The target is the B3 domain-containing protein At5g54067.

Target sequence: MNYNDPLEPAMIITKVLSKSDIVGNVVLPKAEVMSVLTRMNVNDQDLLNGVEVQVDDIMEDDLYTVTLKVSGIDKPKYYFGTGWSTMKHSLDLSEGDVLKLYWSHLDNKFVVLNFQYSVLPLMIPV

Starting nanobody, numbered sequentially along the chain: QVQLVESGGGSVQAGGSLRLSCAASGSSFIILSMGWYRQAPGKQRELVAAIPRSGKTYYADFVKGRFTISRDNAKNTVYLQMNSLKPEDTAVYYCKALAFSSRYGPYVAFYWGQGTQVTVSS

In silico complex, binder last:
Amino acid sequence: MNYNDPLEPAMIITKVLSKSDIVGNVVLPKAEVMSVLTRMNVNDQDLLNGVEVQVDDIMEDDLYTVTLKVSGIDKPKYYFGTGWSTMKHSLDLSEGDVLKLYWSHLDNKFVVLNFQYSVLPLMIPV
Amino acid sequence: QVQLVESGGGSVQAGGSLRLSCAASGSSFIILSMGWYRQAPGKQRELVAAIPRSGKTYYADFVKGRFTISRDNAKNTVYLQMNSLKPEDTAVYYCKALAFSSRYGPYVAFYWGQGTQVTVSS
Repeated sequence: MNYNDPLEPAMIITKVLSKSDIVGNVVLPKAEVMSVLTRMNVNDQDLLNGVEVQVDDIMEDDLYTVTLKVSGIDKPKYYFGTGWSTMKHSLDLSEGDVLKLYWSHLDNKFVVLNFQYSVLPLMIPV
Repeated sequence: QVQLVESGGGSVQAGGSLRLSCAASGSSFIILSMGWYRQAPGKQRELVAAIPRSGKTYYADFVKGRFTISRDNAKNTVYLQMNSLKPEDTAVYYCKALAFSSRYGPYVAFYWGQGTQVTVSS
């Protein structure tokens, strides 16, 4: 088993939100999700039932629970199911916004990076 | 955009102690996680300890309770208290930080310090 560096940079998922992601469930990029799943010790069978994960909004100190799911084994699509509607509304996400997720292996949760928040003096608004 | 500066290294006899510090500075960043790595001559750089925003500590197996990592989020500083030092702990110790920055769009990037030498003599 390979040594797991908890500060590895390859644990990022980036999605430009489509209309369908806003109206329904957000579909996440397959390759990036699969990289994160290896670090989570979660397989497609677990995702058929749904795996609850936490998403930390570090800018507002808000914590969301969403279900990470897969649509099937053959030609899988990975998405957030339950909890996504609450999270997207709380973050005021719209079509064309960028959802960027970092998987924190040490904390076993996602950290969401949201363009709609300003952090002064520590950050420059986008 | 983030600079990491290590301090506290030096020479000590086996059984001794050292306290390393790593301060992050810069603009427009939030530190997500910090860690200490070490590299002995001719060896690959290896994880020693890591600490995320939550403060939950993680250690490599060889530490065996001898080292303690901690962080002060207000100062963007991570510490490594090294006790019961052994000659095999001799290495350059590097600080690594994972930071969020929103300039030109949000991204997460890694930053390394330049390292501080720890020498443990028998």

All structures and outcomes here are computed predictions, and none has been confirmed by experiment.

What does L98V+S102F+P106G do to the starting nanobody?

Prediction: It is expected to help, and becomes the baseline. In CDR3, V98 keeps target Y102 and adds L7, while F102 meets target F115 where serine had no steady partner. G106 gives up proline's contact with F115 but retains the backbone hydrogen bond to target K100. Added nonpolar contact may explain the gain, though the binder also shifts and no mutation can be credited alone.

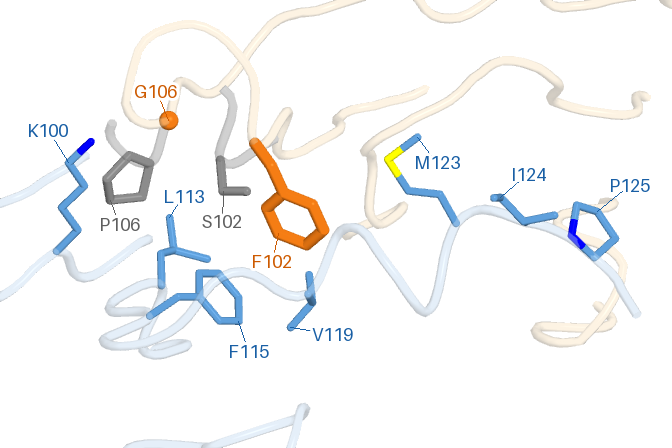
P106G and S102F near target K100, L113 and F115, with old side chains gray, new ones orange and target residues blue. Throughout, dashed lines are the polar contacts of just the one model drawn; the description keeps to bonds found in a majority of the models.

How does P52A+K56N in CDR2 fare?

Prediction: This pair is expected to help too, and is carried forward. A52 keeps target L106 but lets go of D107, which N56 now hydrogen-bonds and lysine only grazed. The binder moves, losing the salt bridge from its K96 to target D5 while its A50 gains target L7. Either the new bond or the altered seating could be responsible.

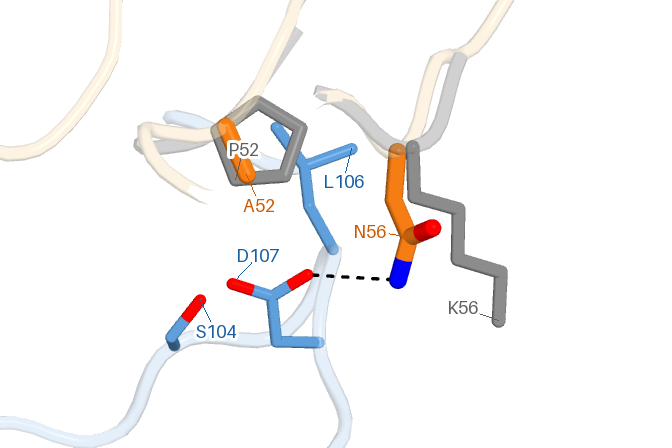
P52A and K56N beside target S104, L106 and D107.

What follows from S27M in CDR1?

Prediction: Little change is expected, so the baseline stands. Serine brushes target P121 and M123, and methionine merely brushes V126 instead, suggesting a peripheral position.

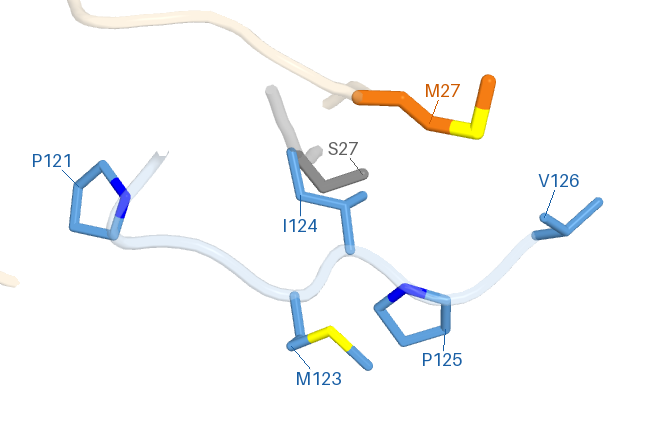
S27M with target P121, M123 and V126.

What if CDR2 carries N56F?

Prediction: The swap is expected to be neutral and is not kept. The hydrogen bond to target D107 gives way to a ring lying against L106 and D107, and binder K96 regains its salt bridge. These changes may offset one another, so the hydrogen bond appears replaceable.

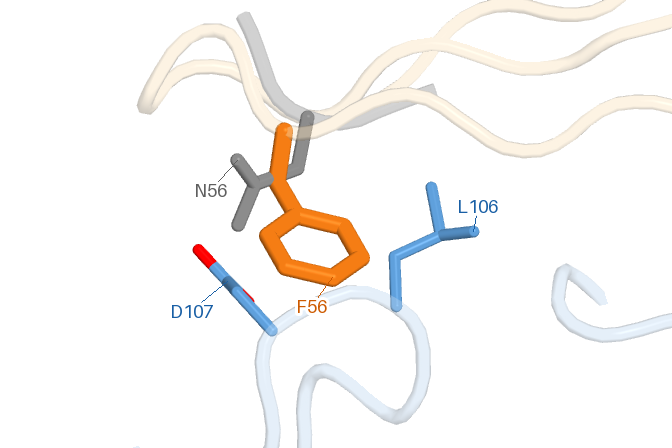
N56F next to target L106 and D107.

How does S28Y+S54N compare with the baseline?

Prediction: It is expected neither to help nor to hurt, and the baseline stays. In CDR1, Y28 rests on target L120, whereas serine skimmed P121. In CDR2, N54 moves its hydrogen bond from target D107 to D56 while still touching D107. The contacts do not explain why these additions bring no gain.

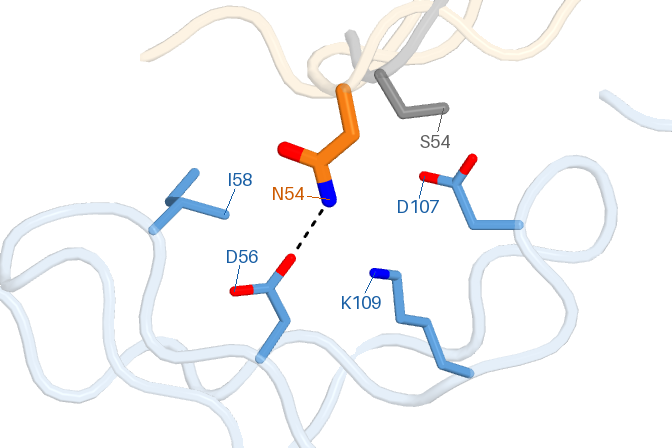
S54N among target D56, I58 and D107.

What is the effect of G35W+V108A+F110L?

Prediction: This mutant is expected to hurt badly and is dropped. In CDR1, glycine hardly reaches target L7, while W35 presses against L7 and L106. In CDR3, A108 still meets target I12, but L110 keeps only P9 of the target's E8, P9 and A10. The binder shifts, and its framework L47 leaves target D5 and P6. Tryptophan may be too bulky here, although its effect is not isolated.

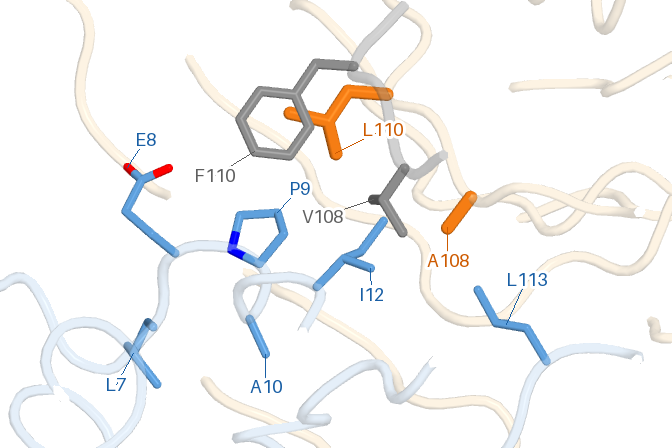
F110L and V108A near target E8, P9, A10 and I12.

What happens with F110G alone?

Prediction: Removing this CDR3 ring is expected to help, and G110 joins the baseline. Phenylalanine lay along target E8, P9 and A10, whereas glycine scarcely reaches P9. Elsewhere, binder Y37, A50 and V98 gain contact with target L7, L106 and P9, respectively. The ring may have kept those residues from settling against the target.

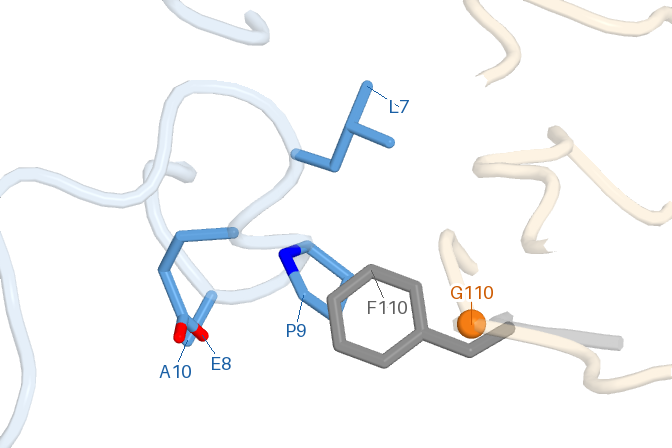
F110G beside target E8, P9 and A10.

How does I30P+M34W in CDR1 turn out?

Prediction: It is expected to hurt, leaving the baseline unchanged. P30 loses isoleucine's contact with target F115, and W34 trades methionine's contact with target V126 for a glancing one with L7. The binder repositions, and its V98 leaves target Y102. Lost nonpolar contact is a plausible cause, perhaps because proline's rigidity or tryptophan's bulk reshapes the loop.

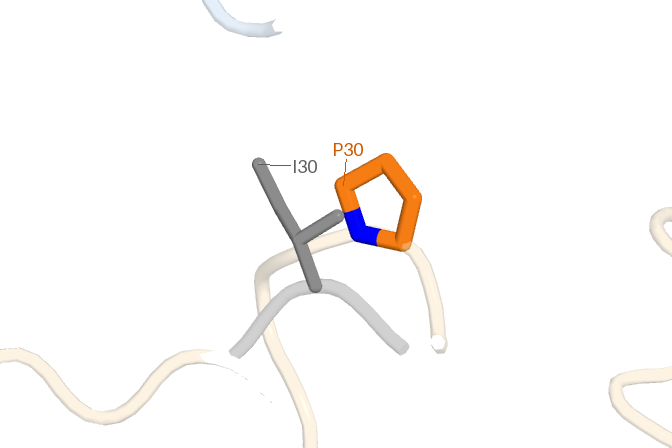
I30P, with the old binder laid onto the new pose and no target residue near enough to draw.

What comes of M34V+R53W?

Prediction: Together they are expected to help, and both enter the baseline. V34 in CDR1 gives up target V126 and only grazes L7. In CDR2, arginine lay against target I58, while W53 covers both I58 and D56 and hydrogen-bonds to D107. Binder K96 also recovers its salt bridge to target D5. Tryptophan's broad ring and NH donor seem suited to this partly nonpolar, partly acidic patch, though valine may contribute.

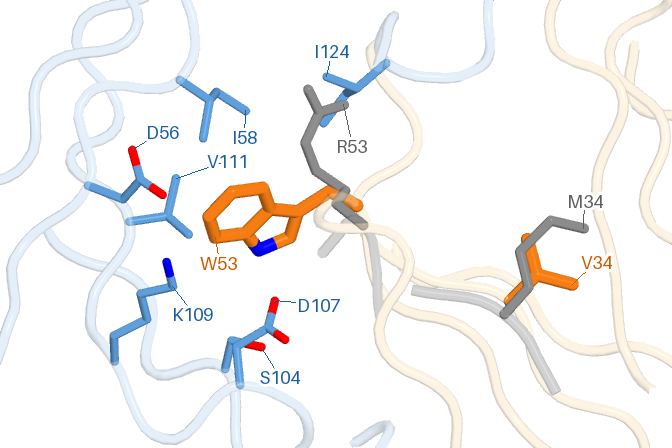
R53W and M34V with target D56, I58, D107 and I124.

What does L32N+F100K do?

Prediction: It is expected to hurt severely and is set aside. In the baseline, L32 of CDR1 sits against target Y102, and F100 of CDR3 against target L113 and F115. The mutant cannot be placed reliably, so its contacts are unknown. An amide and a charge probably suit this hydrophobic surface poorly.

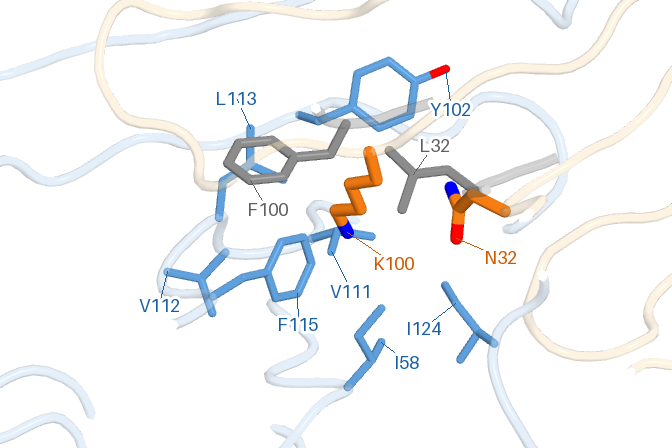
F100K and L32N laid onto the earlier design's pose, near target Y102, L113 and F115.

What about I31H+N56D?

Prediction: This pair is expected to hurt greatly, so the baseline holds. I31 in CDR1 had touched target M123, and N56 in CDR2 had bonded to target D107, but no dependable arrangement emerges for the mutant. Since phenylalanine was tolerated at binder position 56, losing that bond is unlikely to be the whole cause. Aspartate may repel D107, or histidine may fit less well against M123.

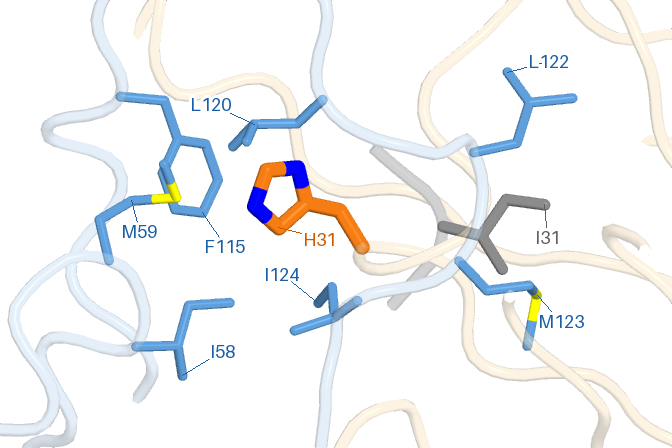
I31H laid onto the earlier design's pose, near target L122, M123 and I124.

How does CDR3 respond to G106E+G110L?

Prediction: The mutations are expected to hurt and are not retained. E106 replaces glycine's backbone hydrogen bond to target K100 with a salt bridge and also bonds to target Y117. L110 meets target E8, where glycine skimmed P9. However, the binder shifts, parting its V98 from target P9 and its F102 from target F115. Those losses may outweigh the new polar contacts.

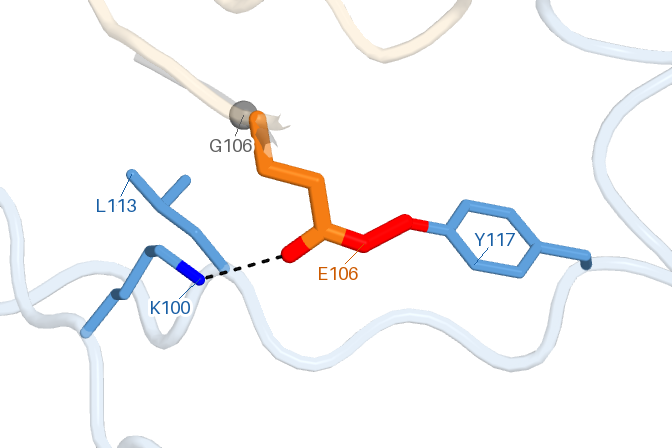
G106E with target K100, L113 and Y117.

Where does I31A+S33W+F102N lead?

Prediction: Expected to hurt substantially, this mutant is discarded. In CDR1, A31 keeps target M123 and adds a backbone hydrogen bond to L122. W33 leans on target L7 and bonds to Y102, where serine made only faint contacts. In CDR3, N102 bonds to the backbone of target Y117 but abandons F115 and Q116. Binder I30 also loses F115, so the added hydrogen bonds apparently fail to make up for lost hydrophobic contact.

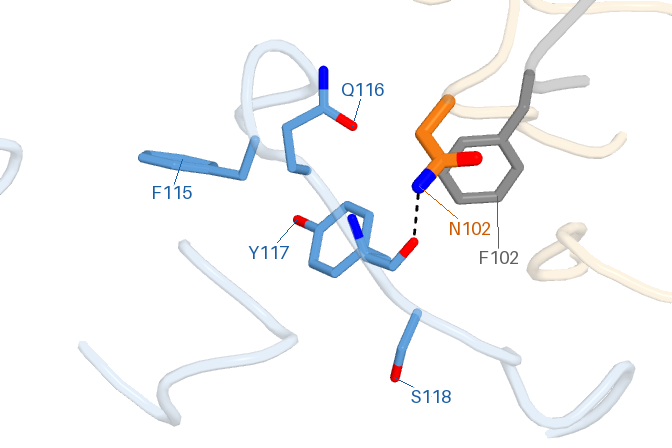
F102N beside target F115, Q116 and Y117.

What results from G35N+W53Q?

Prediction: It is expected to hurt a great deal, and the baseline remains. N35 in CDR1 brushes target Y3 and P6 instead of L7. Q53 in CDR2 keeps target I58 but loses D56 and D107. As the binder moves, its K96 loses the hydrogen bond to the backbone of target L7. Crowding at position 35, removal of the ring, or both could be responsible.

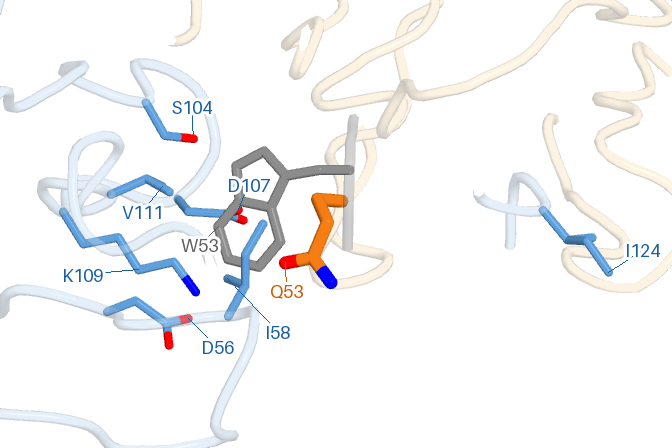
W53Q among target D56, I58 and D107.

How does Y58E+K96R fare?

Prediction: No appreciable difference is expected, and neither mutation is adopted. E58 in CDR2 rests against target L106, as tyrosine did. R96 in CDR3 preserves lysine's contact and hydrogen bond with target L7 but lacks the salt bridge to D5, which suggests that the bridge is dispensable.

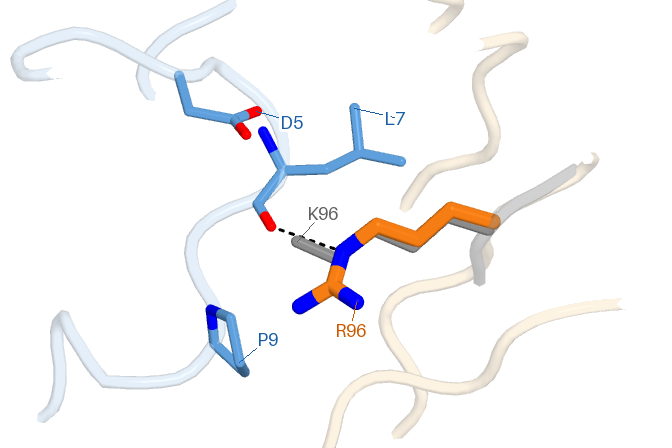
K96R near target D5, L7 and P9.

The best design overall carries M34V+P52A+R53W+K56N+L98V+S102F+P106G+F110G. Together these mutations are expected to help greatly relative to the start, and the interface is modelled with confidence.

Final sequence: QVQLVESGGGSVQAGGSLRLSCAASGSSFIILSVGWYRQAPGKQRELVAAIAWSGNTYYADFVKGRFTISRDNAKNTVYLQMNSLKPEDTAVYYCKAVAFSFRYGGYVAGYWGQGTQVTVSS

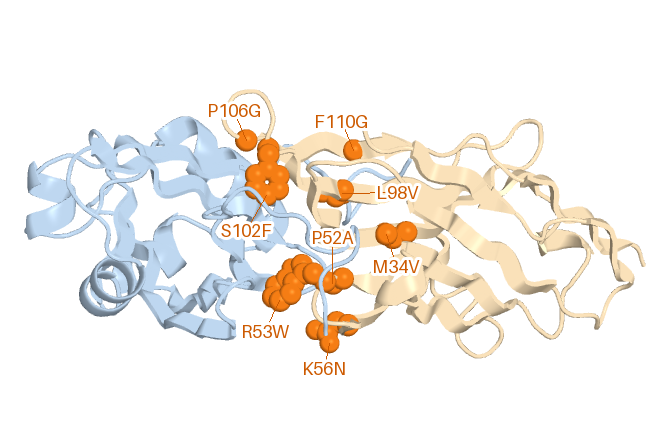
The whole final complex, with the target pale blue, the binder pale orange and side chains that differ from the start as orange spheres.

Against this target, the predictions favor hydrophobic coverage of its L7, P9, Y102, L113 and F115, supplied by binder I30, L32, V98, F100, F102 and V108, with binder I31 against target M123. In CDR2 they favor small A50 and A52 against target L106, a broad W53 over target D56 and I58, and neutral hydrogen-bond donors around target D107, although binder position 56 also accepts phenylalanine. Binder Y37, L47 and K96 hold the target stretch from D5 to L7, and arginine serves about as well as that lysine.

The predictions also favor glycine at binder positions 35, 106 and 110, though only the benefit at 110 is isolated. The features to avoid are inferred from combined mutations: polar replacements for the binder's hydrophobic contact residues, proline at 30, tryptophan at 33 to 35, and an acidic side chain facing target D107. Extra hydrogen bonds or salt bridges appear to be a poor trade when they cost nonpolar contact.